Client: My target is a bacterial intracellular sulfur oxidation protein, and my starting design is a 69-residue minibinder.

Target: MKKILFAVYTSPAGSIWINETFRSIFGMYGQDIEPVALLLNEAVLAVHTNCKPELCGVLPLSITFRYIEKYGTKVYAVKEDLERFDIKENEIDTHWNLQILSKSDLPEFLHSFDNVIFF

Starting binder: GYTLEIIDLNNMTFEELVERLMEITDLSEENARILAETIVRGAESRGFDYNDEDPDDARGKVIILTPER

Predicted complex (target, then binder):
Amino acid sequence: MKKILFAVYTSPAGSIWINETFRSIFGMYGQDIEPVALLLNEAVLAVHTNCKPELCGVLPLSITFRYIEKYGTKVYAVKEDLERFDIKENEIDTHWNLQILSKSDLPEFLHSFDNVIFF
Amino acid sequence: GYTLEIIDLNNMTFEELVERLMEITDLSEENARILAETIVRGAESRGFDYNDEDPDDARGKVIILTPER
């Protein structure tokens, strides 16, 4: 089983970026791959309950949430980035089933993967 | 430590990118192709034009870390 971390660090504003990353993740579910998502920097904005990418003409998050549930996809976000953008825990959409890491946990977390790809 | 790989989209075709990703990640061609599509779309969302082969365009550079075991 190969573990691959998709580290998304750019803002989804005006782009289909977050949904495209998750489309790749869902397309990689096979017998020898475990894809995992990590949201960094501005990408953490995607977890806010007010995030509505369909208002920008891209696919709604409900489709992504359905596949997260189907595959049990693990999604992480960095605590310090959530705080920087003033995202409170009660403002996080529970459909992400989000796990929160501190910045100090990142070196060991990244090291547990076979590859880390930054988007 | 980590091995750091820089993928330079400015100087490779899409098929070359797929092959390079297979070498780096040891993924199947099918999965490497899906990953390659995502990498290109990500670069395009940052303003990169894959069909405009400007070798100095930093937006065509993508980082992959491979932890050393």
């Amino acid at each position: 089983m190969k573990k691959i971390l998709f580290a998304v660090y750019t803002s989804p504003a005006g782009s289909i970026w977050i949904n495209e990353t998750f489309r790749s993740i869902f397309g990689m579910y096979g017998q020898d791959i475990e894809p995992v998502a990590l949201l960094l920097n501005e990408a953490v904005l995607a977890v806010h309950t007010n995030c509505k990418p369909e208002l920008c003409g891209v696919l709604p998050l409900s489709i992504t949430f359905r596949y997260i549930e189907k595959y049990g996809t693990k999604v992480y976000a960095v605590k310090e980035d959530l705080e920087r953008f003033d995202i409170k825990e009660n403002e996080i959409d529970t459909h992400w089933n989000l796990q929160i890491l501190s910045k100090s946990d990142l070196p060991e977390f990244l090291h547990s993967f076979d590859n880390v790809i930054f988007f | 430590g980590y091995t750091l790989e820089i993928i330079d989209l400015n100087n490779m075709t899409f098929e070359e990118l797929v092959e390079r990703l297979m070498e780096i990640t040891d993924l199947s061609e099918e999965n490497a192709r899906i990953l390659a599509e995502t990498i290109v779309r990500g670069a395009e969302s940052r303003g990169f034009d894959y069909n405009d082969e400007d070798p100095d365009d930093a937006r065509g550079k993508v980082i992959i870390l491979t932890p050393e075991r």

Where do they meet?

Consultant: The binder's second strand pairs with the target's strand at Val116 and Phe118. Its second helix lies across a hydrophobic patch formed by the target's Phe6, Ile117 and Phe119, alongside the target helix carrying Ser24. Every structure and binding outcome here is a computed prediction, not a measurement.

Client: What happens with Thr38Val and Thr66Ile in the binder?

Consultant: Predicted binding is reduced. Val38, in the second helix, still rests against the target's Ser24 and Phe119 but loses threonine's hydrogen bond to Ser24. On the second strand, Ile66 gives up the bond to target Asn115. Either missing hydroxyl could matter. The starting design remains the current lead.

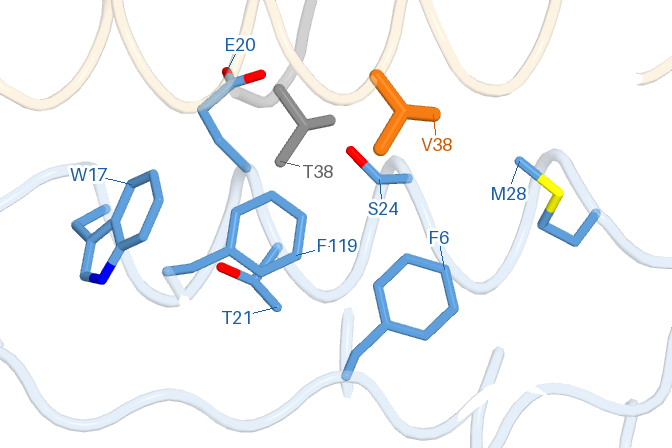
Thr38Val near target Ser24 and Phe119, with the old side chain gray, the new one orange and target residues blue. Only one of the repeated predictions is pictured each time, with dashes for its possible hydrogen bonds; the text counts only contacts that most of the models share.

Client: And Leu27Lys with Glu68Leu?

Consultant: This candidate also has reduced predicted binding. Loop residue Lys27 gains a hydrogen bond to the backbone of target Gln31 but loses leucine's contact with target Ile4, perhaps a poor trade beside a nonpolar surface. Position 68 loses its backbone bond to target His111. Neither mutation is kept.

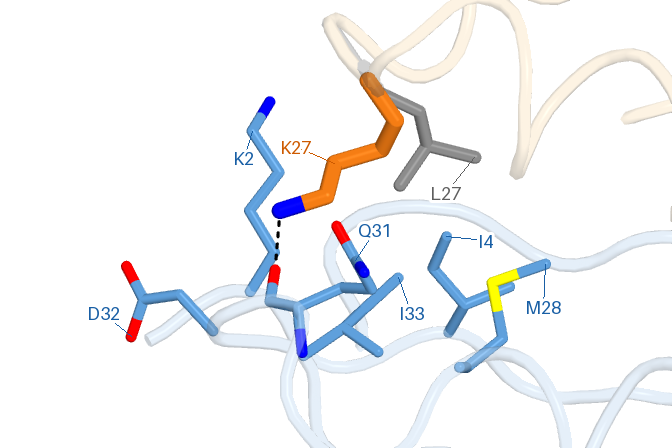
Leu27Lys beside target Ile4, Gln31 and Ile33.

Client: How about Ser45Ile, Ile63Lys and Thr66Ser?

Consultant: Together they reduce predicted binding, so the current lead stays. Ile45 reaches target Trp17, which serine only grazed. Lys63 preserves the pairing with target Phe118, and Ser66 the bond to target Asn115. Elsewhere, binder Tyr2 loses its hold on target Pro107 and Leu110. The local contacts don't reveal which mutation is responsible.

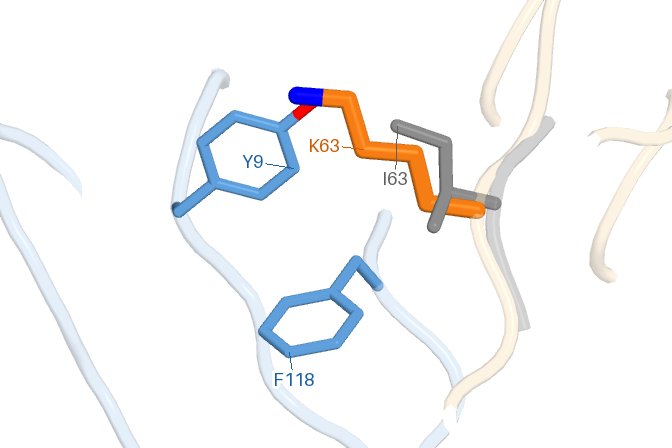
Ile63Lys beside target Tyr9 and Phe118.

Client: What do Asn31Gln, Ile34Ala and Gly42Gln do?

Consultant: Predicted binding is improved, making this the current lead. All three sit in the second helix. Where glycine offered almost nothing, Gln42 hydrogen-bonds to the target's Thr21, Ser24 and Glu20 backbone, and meets its Phe119. The binder's Gln31, longer than asparagine, bonds to the backbone of the target's own Gln31. Ala34 contacts that residue too, in place of target Ser24 and Gly27. Binder Arg46 also engages target Thr10 and Phe119. The added polar bonds plausibly help, but no single mutation can claim the gain.

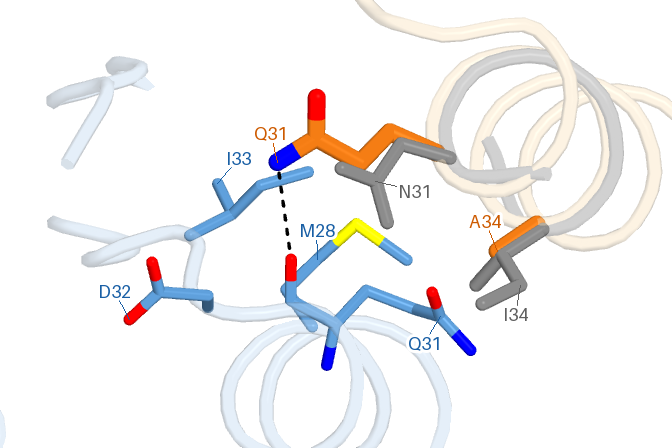
Asn31Gln and Ile34Ala near target Met28, Gln31 and Ile33, with the old binder laid onto the new pose.

Client: What about Ile63Met and Thr66Val?

Consultant: They leave predicted binding reduced and are dropped. Met63 retains isoleucine's contacts with target Phe118, but Val66 has no hydroxyl for target Asn115. That cannot be the whole story, since Ser66 kept the bond in a candidate that also fell back. Both mutations may also disturb how the strand sits.

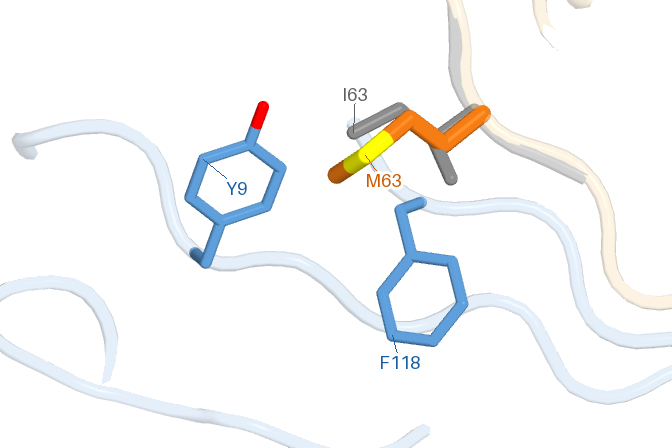
Ile63Met next to target Tyr9 and Phe118.

Client: And Ser45Ile with Asp52Ser?

Consultant: Here predicted binding is improved, and both join the current lead. Ile45 extends from the helix onto target Trp17 and Glu20, covering surface that serine hardly reached. Loop position 52 has no lasting target contact either way. A nonpolar side chain against tryptophan is the likelier explanation, although Ile45's earlier appearance shows it guarantees nothing.

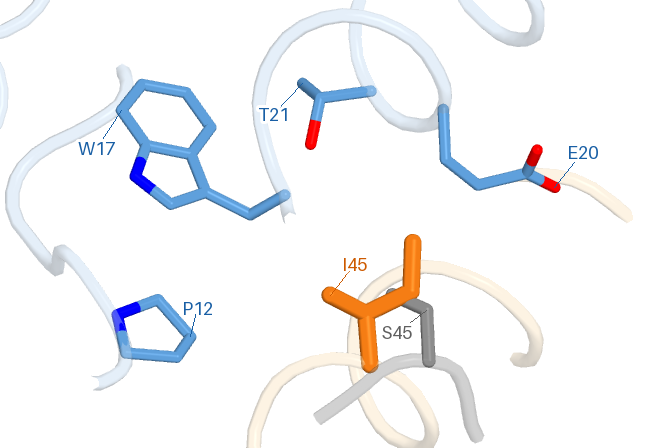
Ser45Ile beside target Trp17 and Glu20.

Client: How do Val62Thr and Arg69Leu fare?

Consultant: Predicted binding is essentially unchanged. Position 62 only skims the target strand around Ile117 and Phe118 with either side chain. Terminal Arg69 merely brushes target His111 in the current lead, and leucine makes no stable contact. Both seem peripheral, and neither mutation is carried forward.

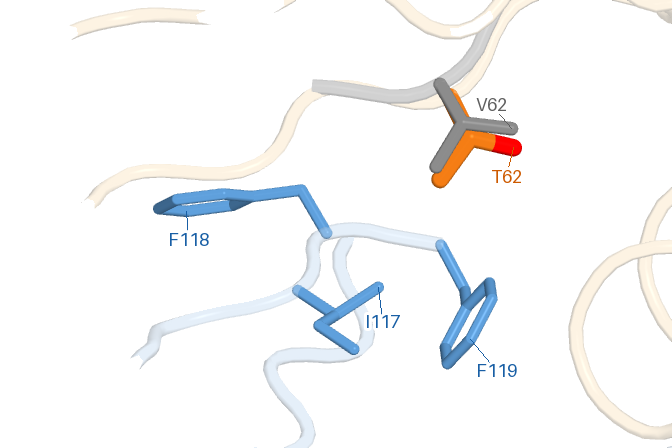
Val62Thr near target Ile117, Phe118 and Phe119.

Client: What comes of Gln42Asn and Ala58Glu?

Consultant: The pair gives improved predicted binding and becomes the current lead. Asn42 keeps glutamine's hydrogen bonds to target Thr21 and Ser24 and its contact with target Phe119. Loop position 58 stays off the target. The shorter amide may fit more neatly, but the contacts don't clearly explain the gain.

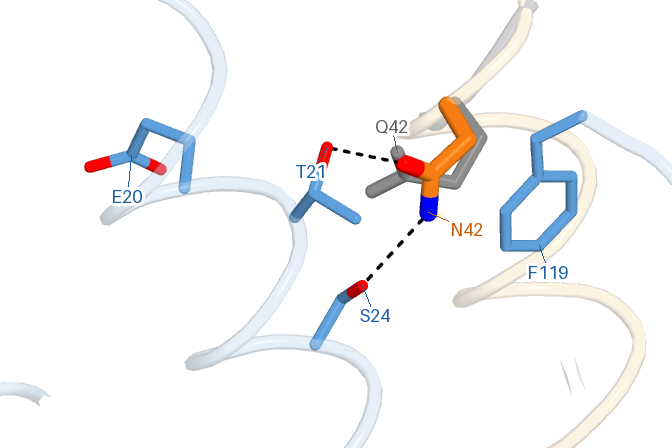
Gln42Asn among target Thr21, Ser24 and Phe119.

Client: And Thr25Leu, Arg46Ser and Pro67Trp?

Consultant: Predicted binding is sharply reduced, and the current lead stands. Leu25, in the first helix, keeps threonine's contacts. Ser46 loses arginine's hold on target Thr10, Pro12 and Phe119. Trp67 adds bonds to the backbone of target Leu110 and Phe113, but binder Tyr2 loses its contacts with target Pro107 and Leu110, perhaps crowded out by the large ring.

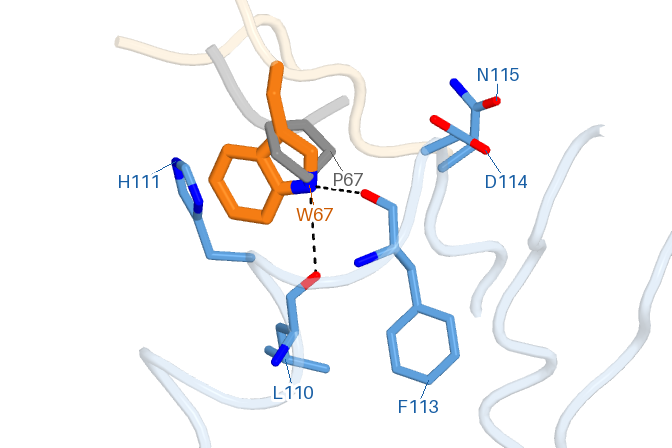
Pro67Trp near target Leu110, His111 and Phe113.

Client: What about Asn42His, Leu65Glu and Glu68Gln?

Consultant: These bring a large reduction in predicted binding and are discarded. His42 bonds to target Thr21 but no longer to Ser24. Glu65 maintains the strand pairing but loses leucine's contact with target Phe118, where a charged group is probably unwelcome. Gln68 has no steady contact, while glutamate had little to lose.

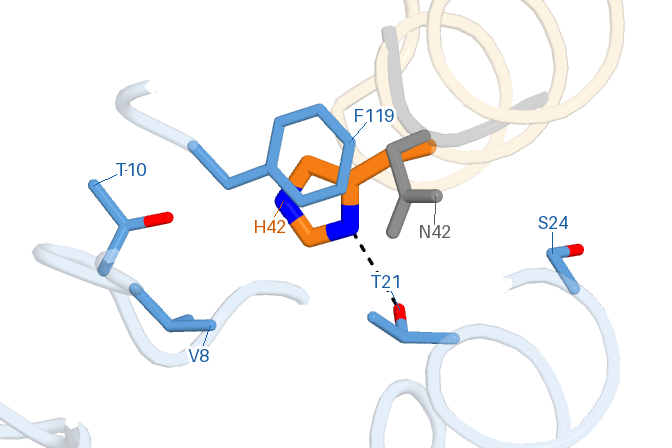
Asn42His beside target Thr21, Ser24 and Phe119.

Client: How does Asn42Phe with Ile64Tyr do?

Consultant: Predicted binding is again greatly reduced, so neither stays. Phe42 touches more of the target, adding Phe6 and Ile25, but cannot make asparagine's bonds to Thr21 and Ser24. Tyr64 remains on target Ile117 and adds a bond to Asn115. Binder Thr25, Leu27 and Thr38 all lose contacts, suggesting that the extra bulk shifts the fit.

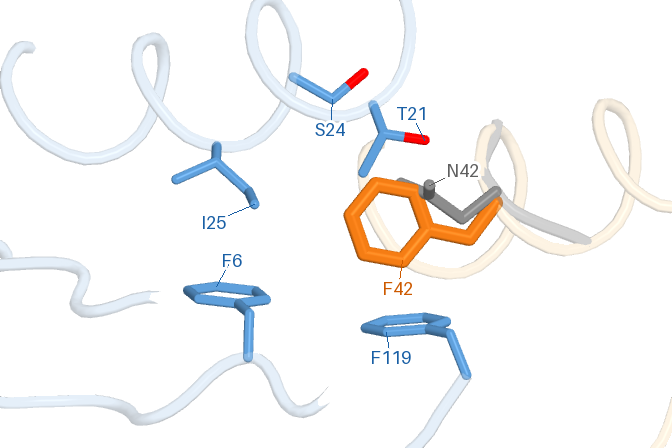
Asn42Phe among target Phe6, Thr21, Ser24, Ile25 and Phe119.

Client: And Glu5Tyr with Asn42Gly?

Consultant: Reduced predicted binding leaves the current lead in place. Position 5, on the first strand, stays clear of the target. Gly42 forfeits the bonds to target Thr21 and Ser24, and binder Arg46 lets go of target Thr10 and Pro12. Removing the amide is the likelier cause, and glycine also tends to loosen helices.

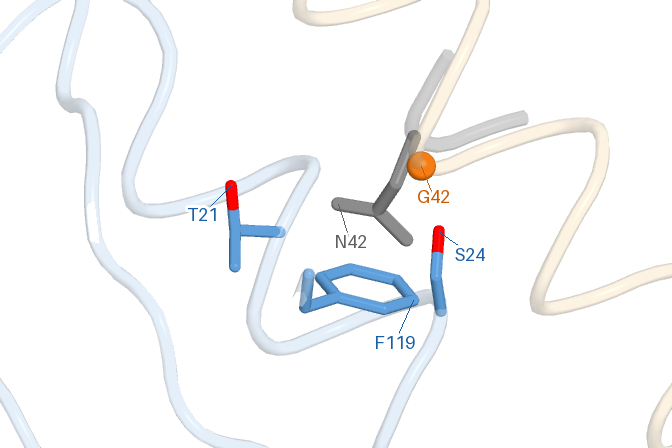
Asn42Gly near target Thr21, Ser24 and Phe119.

Client: What happens with Asp26Tyr and Gln31Leu?

Consultant: Predicted binding is strongly reduced, and both are set aside. Loop position 26 only grazes target Lys2 before and after, though tyrosine removes a potentially complementary charge. Leu31 still meets target Ile33 but cannot bond to the backbone of target Gln31. Binder Asn42 also loses its bond to target Ser24, so lost polar contacts may contribute.

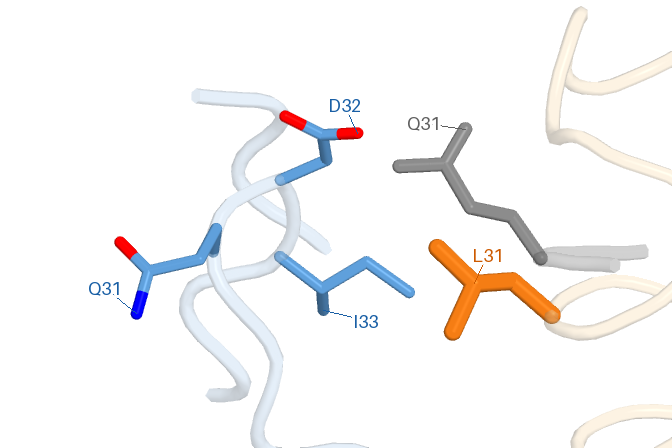
Gln31Leu beside target Gln31, Asp32 and Ile33.

Client: And Asp26Gln with Leu35Lys?

Consultant: Predicted binding is greatly reduced, and the candidate has no reliable modelled placement, so its contacts cannot be read. In the current lead, which stays, Asp26 hardly meets the target, while Leu35 nestles against target Phe6 and Ile117. Burying a charge there is the natural suspect, though that is an inference.

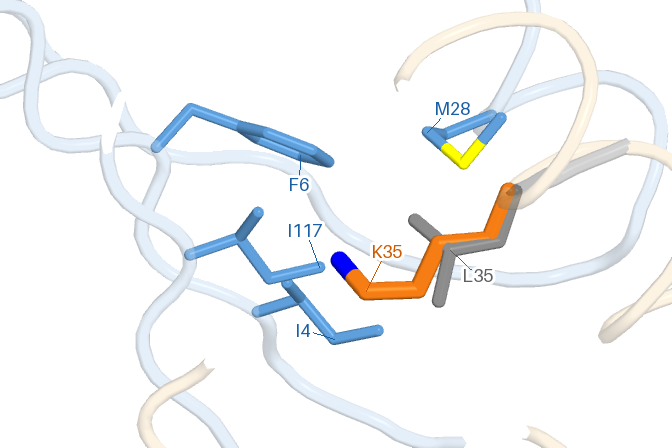
Leu35Lys near target Phe6 and Ile117, with the variant laid onto the earlier design's pose.

Client: How about Glu30Asp and Arg46Ser?

Consultant: With these, predicted binding is reduced, and neither is adopted. Helix position 30 only brushes target Gln31 with either acid. Ser46 is too short to reproduce arginine's hydrogen bond to target Thr10 or its contacts with Pro12 and Phe119. Both candidates carrying Ser46 fall back, suggesting that arginine's reach matters.

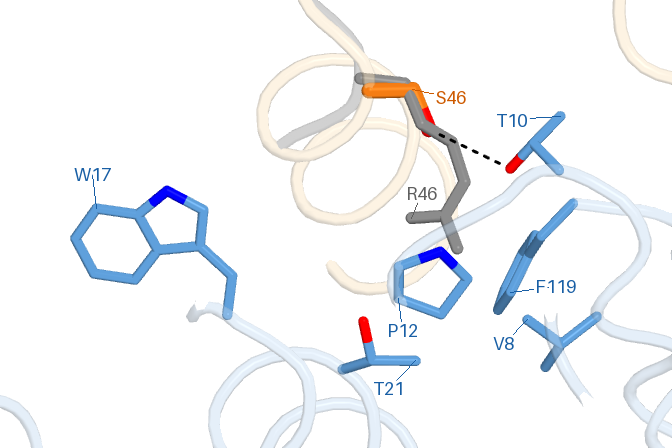
Arg46Ser near target Thr10, Pro12 and Phe119.

Client: What do Ala34Ile and Ile45Ser do?

Consultant: Restoring these starting residues leaves predicted binding much reduced. Ile34 meets target Ser24 instead of target Gln31, and binder Thr38 loses its bond to the Ser24 backbone, possibly through crowding. Ser45 gives up isoleucine's close fit against target Trp17 and Glu20. Either could contribute, and the current lead holds.

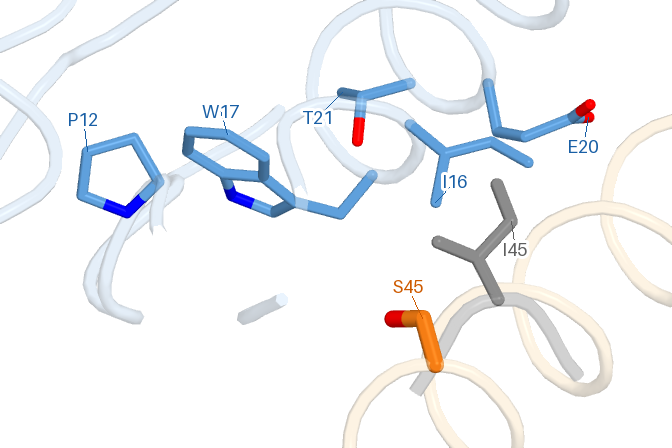
Ile45Ser beside target Trp17 and Glu20.

Client: Which design is best overall?

Consultant: The one carrying Asn31Gln, Ile34Ala, Gly42Asn, Ser45Ile, Asp52Ser and Ala58Glu. Its predicted binding is greatly improved over the start, and its interface is modelled with confidence.

Final binder: GYTLEIIDLNNMTFEELVERLMEITDLSEEQARALAETIVRNAEIRGFDYNSEDPDDERGKVIILTPER

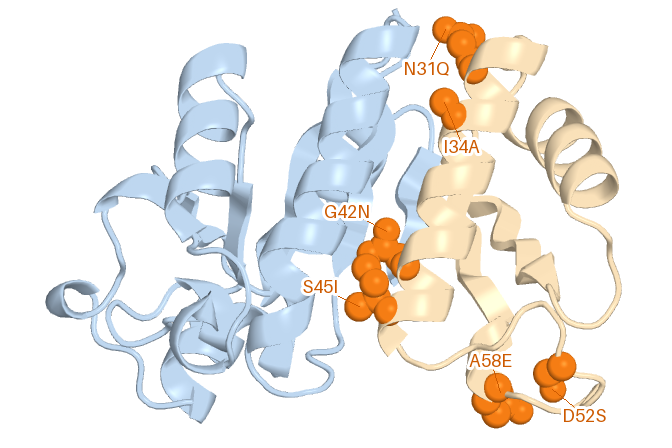
The final complex, with the target pale blue, the binder pale orange and side chains that differ from the start as orange spheres.

Client: So what does this target want from a binder?

Consultant: The predictions favor a paired strand beside a helix with a nonpolar core and well-placed polar groups. On the strand, keep binder Ile63, Ile64 and Leu65 against target Ile117 and Phe118, and Thr66 bonded to target Asn115. Compact Pro67 appears to leave room for Tyr2 near target Leu110. On the helix, they favor hydrophobic Leu35 against target Phe6 and Ile117, a small residue at 34, and nonpolar Ile45 on target Trp17. Binder Gln31 bonds to the target's Gln31 backbone, Thr38 to its Ser24, Asn42 to its Thr21 and Ser24, and Arg46 to its Thr10.

They argue against charges at binder positions 35 and 65, rings or glycine at 42, bulky aromatics at 64 and 67, and stripping away those hydrogen-bonding groups. Because the mutations came in combinations, each single-position preference remains an inference.